# Side-chain choices in an antibody Fv against an XRE-family regulator

The target is a transcriptional regulator with an XRE-family helix-turn-helix domain, from Pseudomonadota. The sequence may represent one domain of the protein.

Target: MDLRTGFGLALRQVRTQKELTQEDFSNVSSRTYLSTLERGLKSPTIDKVDALADVLDVHPLTLLALAYSRTQGIKLTQLLANVLIEAEPFDG

Starting Fv: VH: QVQLVQSGAEVKKPGASVKVSCKASGYTFPGFLTHWVRQAPGQGLEWMGRIGWSEAVLKYAPRLQDRVTMTRDTSTSTVYMELSSLRSEDTAVYYCARLIPLLFDYWGQGTTVTVSS VL: DVVMTQSPLSLPVTLGQPASISCKSSQSVLESDGTERLNWFQQRPGQSPRRLIYEGSKRASGVPDRFSGSGSGTDFTLKISRVEAEDVGVYYCMQSLHVPHTFGQGTRLEIK

Predicted complex (target, then binder):
Amino acid sequence: MDLRTGFGLALRQVRTQKELTQEDFSNVSSRTYLSTLERGLKSPTIDKVDALADVLDVHPLTLLALAYSRTQGIKLTQLLANVLIEAEPFDG
Amino acid sequence: QVQLVQSGAEVKKPGASVKVSCKASGYTFPGFLTHWVRQAPGQGLEWMGRIGWSEAVLKYAPRLQDRVTMTRDTSTSTVYMELSSLRSEDTAVYYCARLIPLLFDYWGQGTTVTVSS
Amino acid sequence: DVVMTQSPLSLPVTLGQPASISCKSSQSVLESDGTERLNWFQQRPGQSPRRLIYEGSKRASGVPDRFSGSGSGTDFTLKISRVEAEDVGVYYCMQSLHVPHTFGQGTRLEIK
């Protein structure tokens, strides 16, 4: 699957698991736009991902990691381990 | 095993305030909504509001919004519901609940609040 | 507020027989993603409520399969295929699409 679809599925998964409706995001996104994101029809900006994650009460990296895990078919734990290794030379 | 443990029964005069606590004991699931629901004697259930981690998901029943405040203390895994300007019709059992799909729902034991002159 | 109307309000049932409780909402509880935001709760005498059904038809964890939910939009039904003594209590529907979330009046199930 592509990344937009993976993000949409991750977004819907976290939202439904938290028992939030699409309307609960009205301060940061229209219900129509949120539906479009969940169906994988649009890519959100970085600022939008941050705003959505705030409503979901997760770190924005959690949402993105779930999206990439779905898209690439890799376990979340392995994905995060790979990211930590890759990021180490750039960590201040 | 997770349990929601609420503070003890309260007797109040009209016009006073009450603050009920709801503490998760055992492993908790941070970032899930906590709902407050009350039940007057012999009556049905009334949803009062819900609180999560984000301010954006904090919602109060409009009929109570001027008198109810819900807060949380993440360091103690405790949620609070404060109801001010108490009236006799606020006499009820007050429940906190975490409703988590695909896992177990968790309910507090209930806190009886009696408002009498 | 969305009004949730249950019928019947009192439901005497013979052990081992089926029971059915209706819940009607004054507005649709269907979210645009196709999810029915309708829950069923059971409250046994002297106990806190317990959720039986979420999203209209999905059983909560640990709920026996004799409980089933169906319906859509504004009309929902909770069915118990064979009533057992432990099923005595009050049953509530609740919608969670609209704020405030609202409960039905309750249906008292008793063994006759």

Binder residues carry the label VH or VL, and unlabelled residues belong to the target. Numbering is sequential along each chain and follows no antibody scheme.

The site centres on the end of a helix (Arg15 to Lys18), a short loop (Glu19 to Thr21) and the start of the next helix (Gln22 to Asp24). A second stretch, Asp54 to Asp57, faces CDR-H2. Leu20 and Val55 offer hydrophobic surface among these largely polar residues. In the starting design, CDR-H1 lies against Gln17, Lys18 and Leu20, CDR-H3 meets Glu19, and CDR-L1 covers the side bearing Arg15, Thr21 and Gln22.

Every structure and every effect on binding described here is a computer prediction, with no measurement behind it. Each round mutates the best design so far, called the incumbent.

## 1. VH L103F

VH Leu103, in CDR-H3, has no lasting contact with the target. Replacing it with phenylalanine leaves predicted binding about the same, so the starting design remains the incumbent.

The ring finds no steady partner either, although nearby VH Pro101 and VH Leu102 now rest against Gln17. Extra hydrophobic surface probably offers little when the loop does not present it to the target.

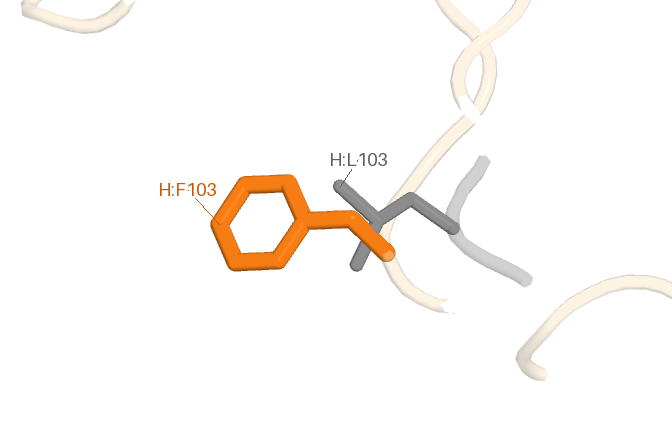
VH L103F, with the old side chain gray and the new one orange; target residues, blue in other close-ups, are too distant to be drawn. These views use one predicted model apiece and draw its polar contacts as dashes; some don't hold up in repeat predictions, and the text doesn't count them.

## 2. VH G52M

This mutation puts methionine in place of VH Gly52, a CDR-H2 residue that only grazes Asp57. The variant comes out ahead in the prediction and becomes the incumbent.

VH Met52 lightly touches Leu20, Val55, Leu56 and Asp57, while VH Leu102 gains contact with Gln17. A flexible, nonpolar side chain plausibly fills space beside the hydrophobic patch that glycine leaves empty.

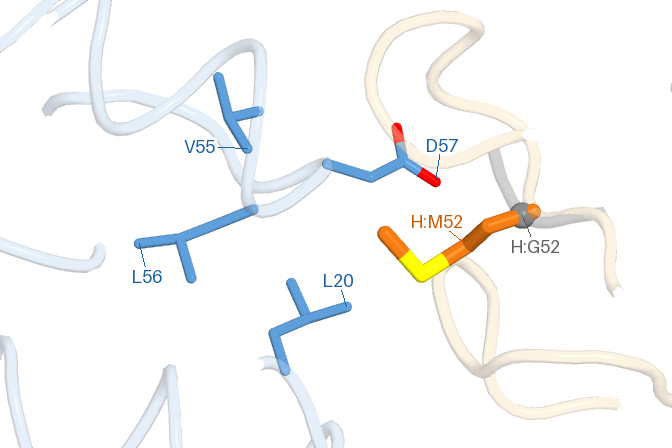
VH G52M beside target Leu20, Val55, Leu56 and Asp57.

## 3. VH W53K

Next along CDR-H2, VH Trp53 lies against Asp57. Changing it to lysine is predicted to strengthen binding, and the mutation is carried forward.

VH Lys53 leans on the same aspartate. No salt bridge appears, but a positive side chain may suit the acidic surroundings of Asp54 and Asp57 better than a bulky indole does.

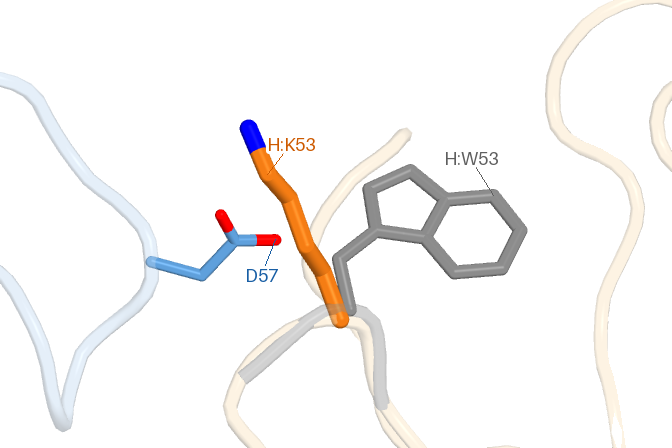
VH W53K next to target Asp57.

## 4. VH L33W/R50I/S54M/L102F

All three VH loops change together. In the incumbent, VH Leu33 contacts Glu19 and Leu20, and VH Arg50 forms a salt bridge with Asp24. VH Ser54 hydrogen-bonds to the backbone of Asp54 and Val55, and VH Leu102 touches Gln17. The combination comes out far behind in the prediction and is dropped.

The variant cannot be placed reliably on the target, so its contacts are unknown. Isoleucine cannot form the salt bridge, methionine lacks serine's hydroxyl, and tryptophan may crowd Leu20. Any of these could contribute, but none can be singled out.

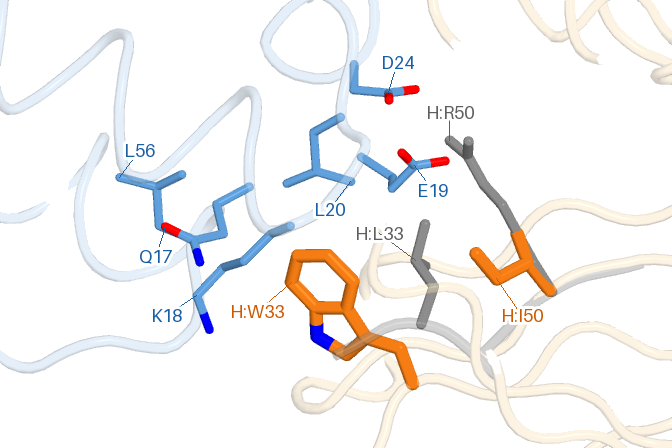
VH L33W/R50I, with the variant laid onto the earlier design's pose, near target Gln17 to Leu20, Asp24 and Leu56.

## 5. VH F32E

VH Phe32 of CDR-H1 rests against Lys18 and here becomes glutamate. The mutation is predicted to weaken binding, so the incumbent stays.

VH Glu32 makes no persistent contact. VH Leu33 also loses Leu20, although VH Met52 settles against Leu56. An acid near a lysine does not guarantee a salt bridge: much of lysine is hydrocarbon, which the ring probably covers better.

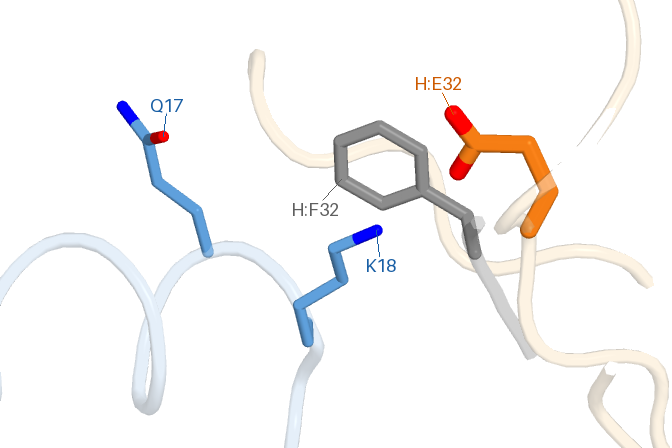
VH F32E with target Gln17 and Lys18.

## 6. VL E31D

In CDR-L1, VL Glu31 forms a salt bridge with Arg15, lies along Thr21 and Gln22, and hydrogen-bonds to the Gln22 backbone. Shortening it to aspartate is predicted to destabilize the complex, and the change is discarded.

VL Asp31 keeps the salt bridge but loses the rest. Since the charge is unchanged, the likely cause is the shorter reach toward Thr21 and Gln22.

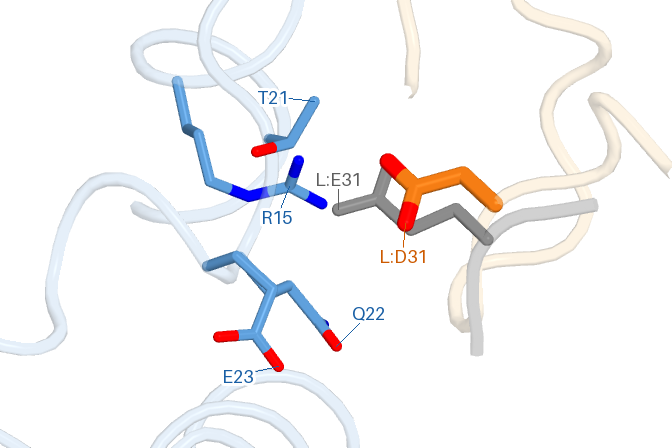
VL E31D among target Arg15, Thr21, Gln22 and Glu23.

## 7. VL S32G

Neighbouring VL Ser32 hydrogen-bonds to Gln22, and glycine removes its side chain. The prediction puts this variant level with the incumbent, which is retained.

VL Gly32 merely brushes Gln22. The lost hydrogen bond seems to be worth little, perhaps because water can replace it.

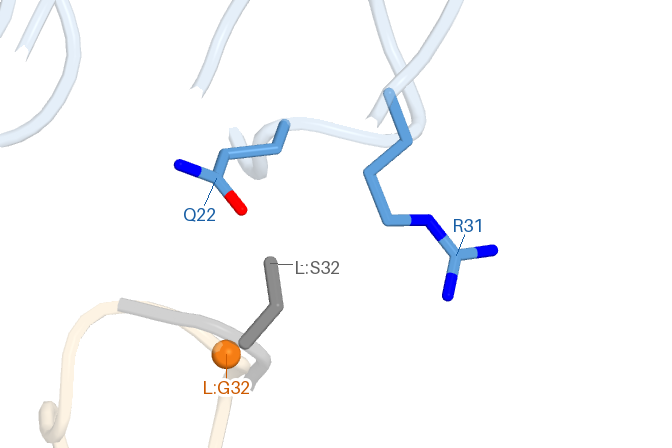
VL S32G with target Gln22 and Arg31.

## 8. VL S32H

The same serine, with its hydrogen bond to Gln22, now becomes histidine. Predicted binding is essentially unchanged, and serine stays.

VL His32 lies against Arg31 and hydrogen-bonds to it instead. With serine, glycine and histidine faring alike, this position appears permissive.

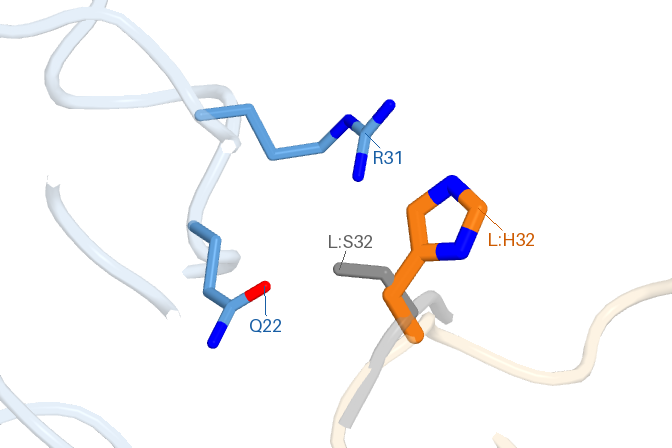
VL S32H with target Gln22 and Arg31.

## 9. VH G31Y

Tyrosine replaces VH Gly31 in CDR-H1, whose backbone hydrogen-bonds to Lys18. This variant comes out behind in the prediction and is set aside.

The backbone bond survives and the ring reaches Asp57. VH Met52 also gains packing against Lys18 and Asp57, and VH Lys53 gains a backbone hydrogen bond to Asp57. These contacts do not explain the loss. One possibility is that the loop prefers a backbone shape most accessible to glycine.

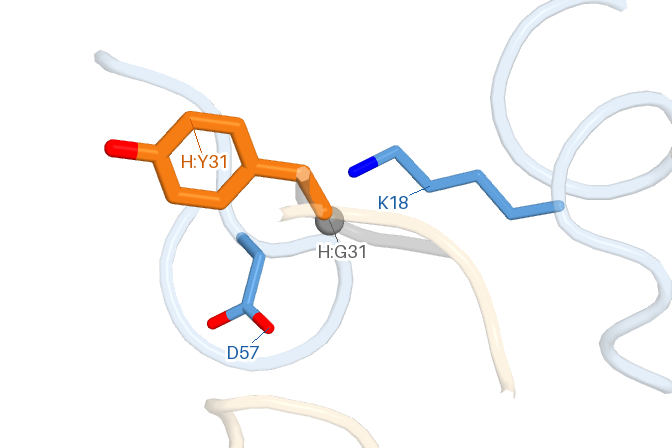
VH G31Y near target Lys18 and Asp57.

## 10. VH V57R

VH Val57 in CDR-H2 sits against Leu20. Substituting arginine is predicted to weaken binding greatly, so valine is kept.

VH Arg57 leaves Leu20 and only skims Asn27. VH Met52 picks up Leu20, but VH Ser54 loses its packing on Val55 and its hydrogen bonds to the backbone of Asp54 and Val55. A long, charged side chain probably fits this hydrophobic spot poorly and displaces the surrounding loop.

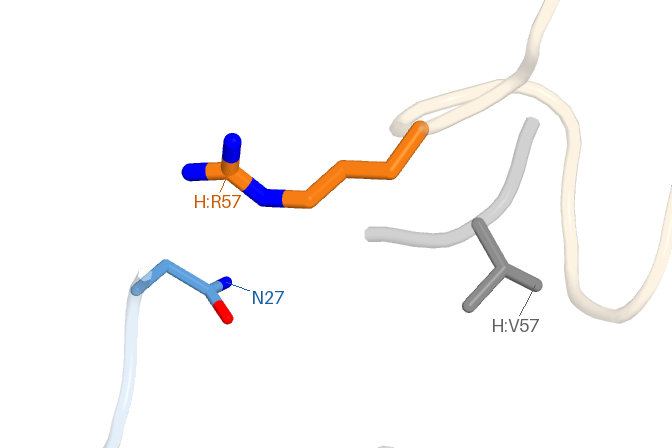
VH V57R near target Asn27, with the old binder laid onto the new pose.

## 11. VH L99T/I100G/L103F/F104E

These mutations rework CDR-H3. VH Leu99 has only glancing contact with Glu19, while VH Ile100, VH Leu103 and VH Phe104 have no steady partner on the target. Together the changes are predicted to stabilize the complex, and the variant takes over as incumbent.

VH Phe103 now lies across Thr16, Gln17 and Glu19, and VH Thr99 presses against Glu19. VH Gly100 grazes Gln17, as VH Glu104 does Glu19. VH Pro101 trades its Glu19 contact for a backbone hydrogen bond to Gln17, and VH Leu102 lets go of Gln17.

In round 1, VH L103F alone is neutral and makes no steady contact. The accompanying mutations may reshape the loop so that the ring reaches the helix end, but the credit belongs to the set.

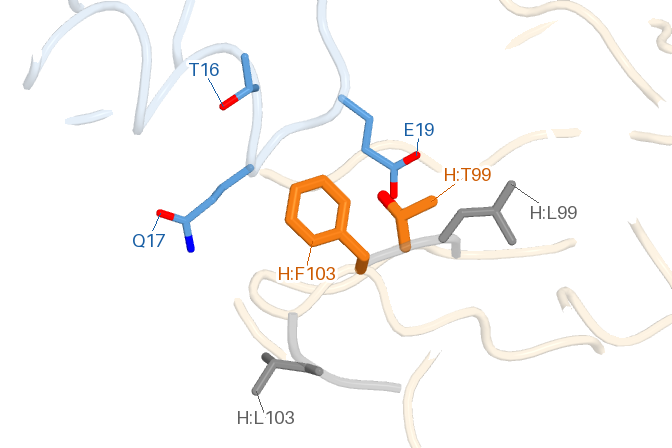
VH L99T/L103F with target Thr16, Gln17 and Glu19, the old binder laid onto the new pose.

## 12. VH L33I/S54N/F103Y and VL R37K

Each substitution here is chemically conservative. Beforehand, VH Leu33 touches Leu20, VH Ser54 bonds to the backbone of Asp54 and Val55, and VH Phe103 covers Thr16, Gln17 and Glu19. VL Arg37, in CDR-L1, hydrogen-bonds to the Leu20 backbone and sits near the like charge of Arg15. In the prediction the variant falls far behind, and the incumbent stands.

VH Ile33 keeps Leu20. VH Asn54 bonds to Asp54 but no longer to the Val55 backbone, and VH Ala56 loses Val55. VH Tyr103 bonds to the Thr16 backbone and retains Gln17 but leaves Glu19, which gains a hydrogen bond from VH Thr99. VL Lys37 loses the Leu20 bond while remaining near Arg15. Small losses of fit may add up, though their shares cannot be separated.

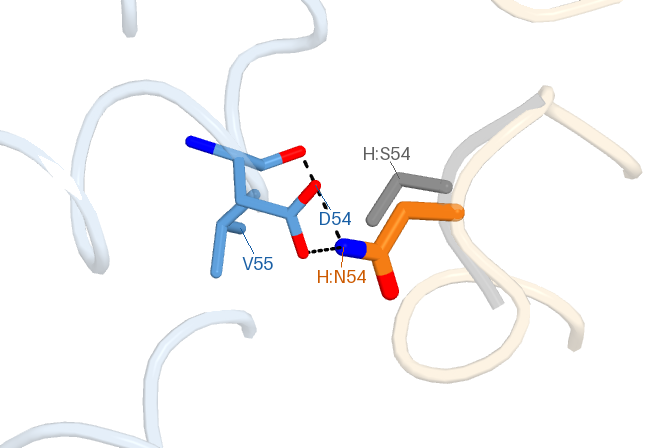
VH S54N beside target Asp54 and Val55.

## 13. VH A56G

VH Ala56 in CDR-H2 touches Val55. Trimming it to glycine makes no clear difference to predicted binding, and alanine remains.

VH Gly56 gives up Val55 and faintly contacts Asp24 and Asn27. The methyl group appears to be a minor part of the interface.

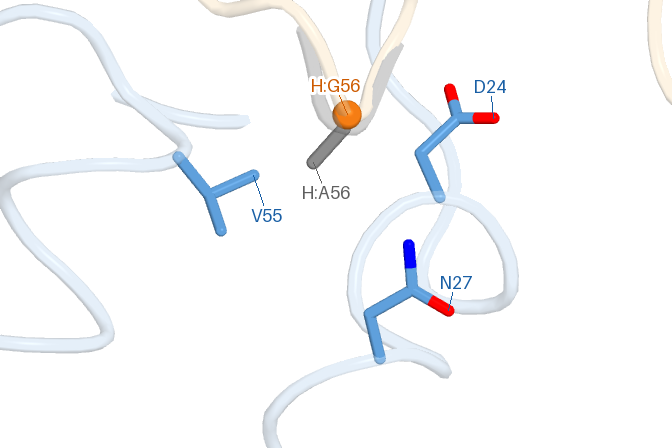
VH A56G with target Asp24, Asn27 and Val55.

## 14. VL E31Q

Glutamine keeps the length of VL Glu31, which spans Arg15, Thr21 and Gln22, but removes its charge. The two designs come out about even in the prediction, so glutamate stays.

VL Gln31 loses the salt bridge but retains the Thr21 contact and the bond to the Gln22 backbone. VL Arg37 gains a hydrogen bond to the Glu19 backbone and is no longer close to Arg15, which may compensate. Alongside round 6, this suggests that reach matters more than charge here.

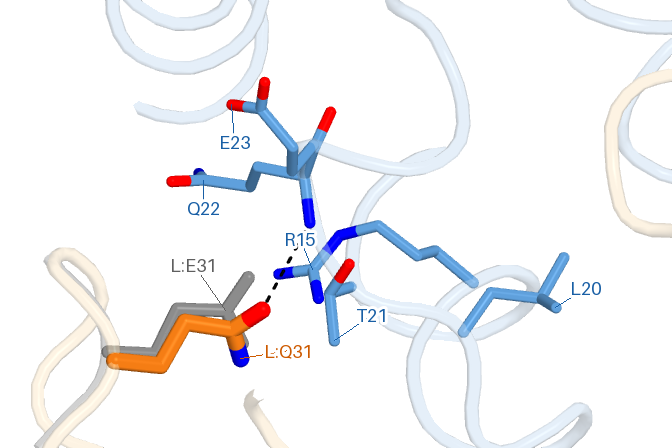
VL E31Q among target Arg15 and Leu20 to Glu23.

## 15. VH T99K

VH Thr99, which rests against Glu19 from CDR-H3, becomes lysine. The complex is predicted to be about as stable as before, and the incumbent is unchanged.

VH Lys99 touches Glu19 without forming a salt bridge. Glu19 already pairs with the framework residue VL Arg51 in the incumbent, so another positive charge may have little to add.

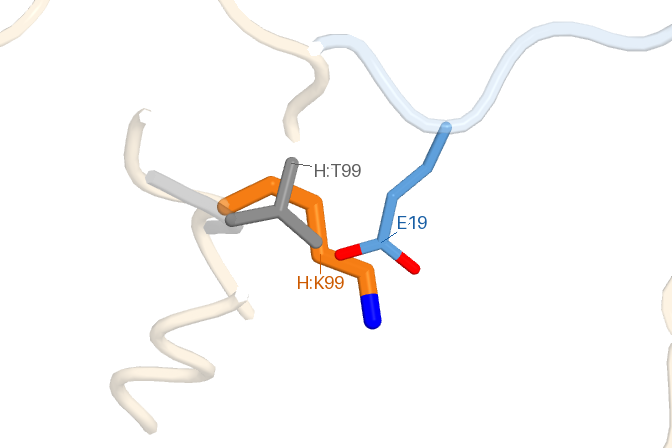
VH T99K next to target Glu19.

## The final design

The best design overall is the one from round 11. It carries VH G52M/W53K/L99T/I100G/L103F/F104E with VL unchanged, and comes out far ahead of the starting Fv in the prediction.

Final Fv: VH: QVQLVQSGAEVKKPGASVKVSCKASGYTFPGFLTHWVRQAPGQGLEWMGRIMKSEAVLKYAPRLQDRVTMTRDTSTSTVYMELSSLRSEDTAVYYCARTGPLFEDYWGQGTTVTVSS VL: DVVMTQSPLSLPVTLGQPASISCKSSQSVLESDGTERLNWFQQRPGQSPRRLIYEGSKRASGVPDRFSGSGSGTDFTLKISRVEAEDVGVYYCMQSLHVPHTFGQGTRLEIK

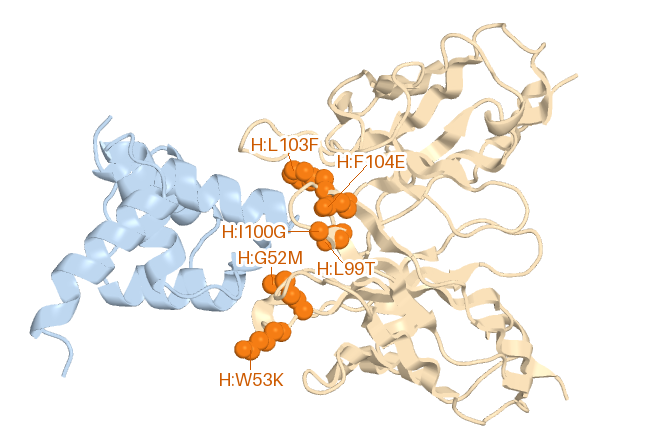
The whole final complex, with the target pale blue, the binder pale orange and the side chains that differ from the start as orange spheres.

## What this target wants from a binder

Around Leu20 and Val55, the predictions favor nonpolar side chains: VH Leu33, VH Met52 and VH Val57. Beside them, small, polar VH Ser54 bonds to the target backbone, and lysine is preferred to tryptophan at VH 53, near Asp57. At the helix end, they favor aromatic rings, with VH Phe32 on Lys18 and VH Phe103 presented by the reworked CDR-H3.

VL 31 appears to need a polar side chain long enough to reach the Gln22 backbone. VH Arg50 and VL Arg51 supply salt bridges to Asp24 and Glu19, and VL Arg37 bonds to the Leu20 backbone, although none is tested alone. VL 32, VH 56 and VH 99 tolerate the single substitutions tried.

The predictions argue against arginine at VH 57, glutamate at VH 32, tyrosine in place of VH Gly31 and a shortened acid at VL 31. They also counsel caution in changing several established contacts at once, even conservatively.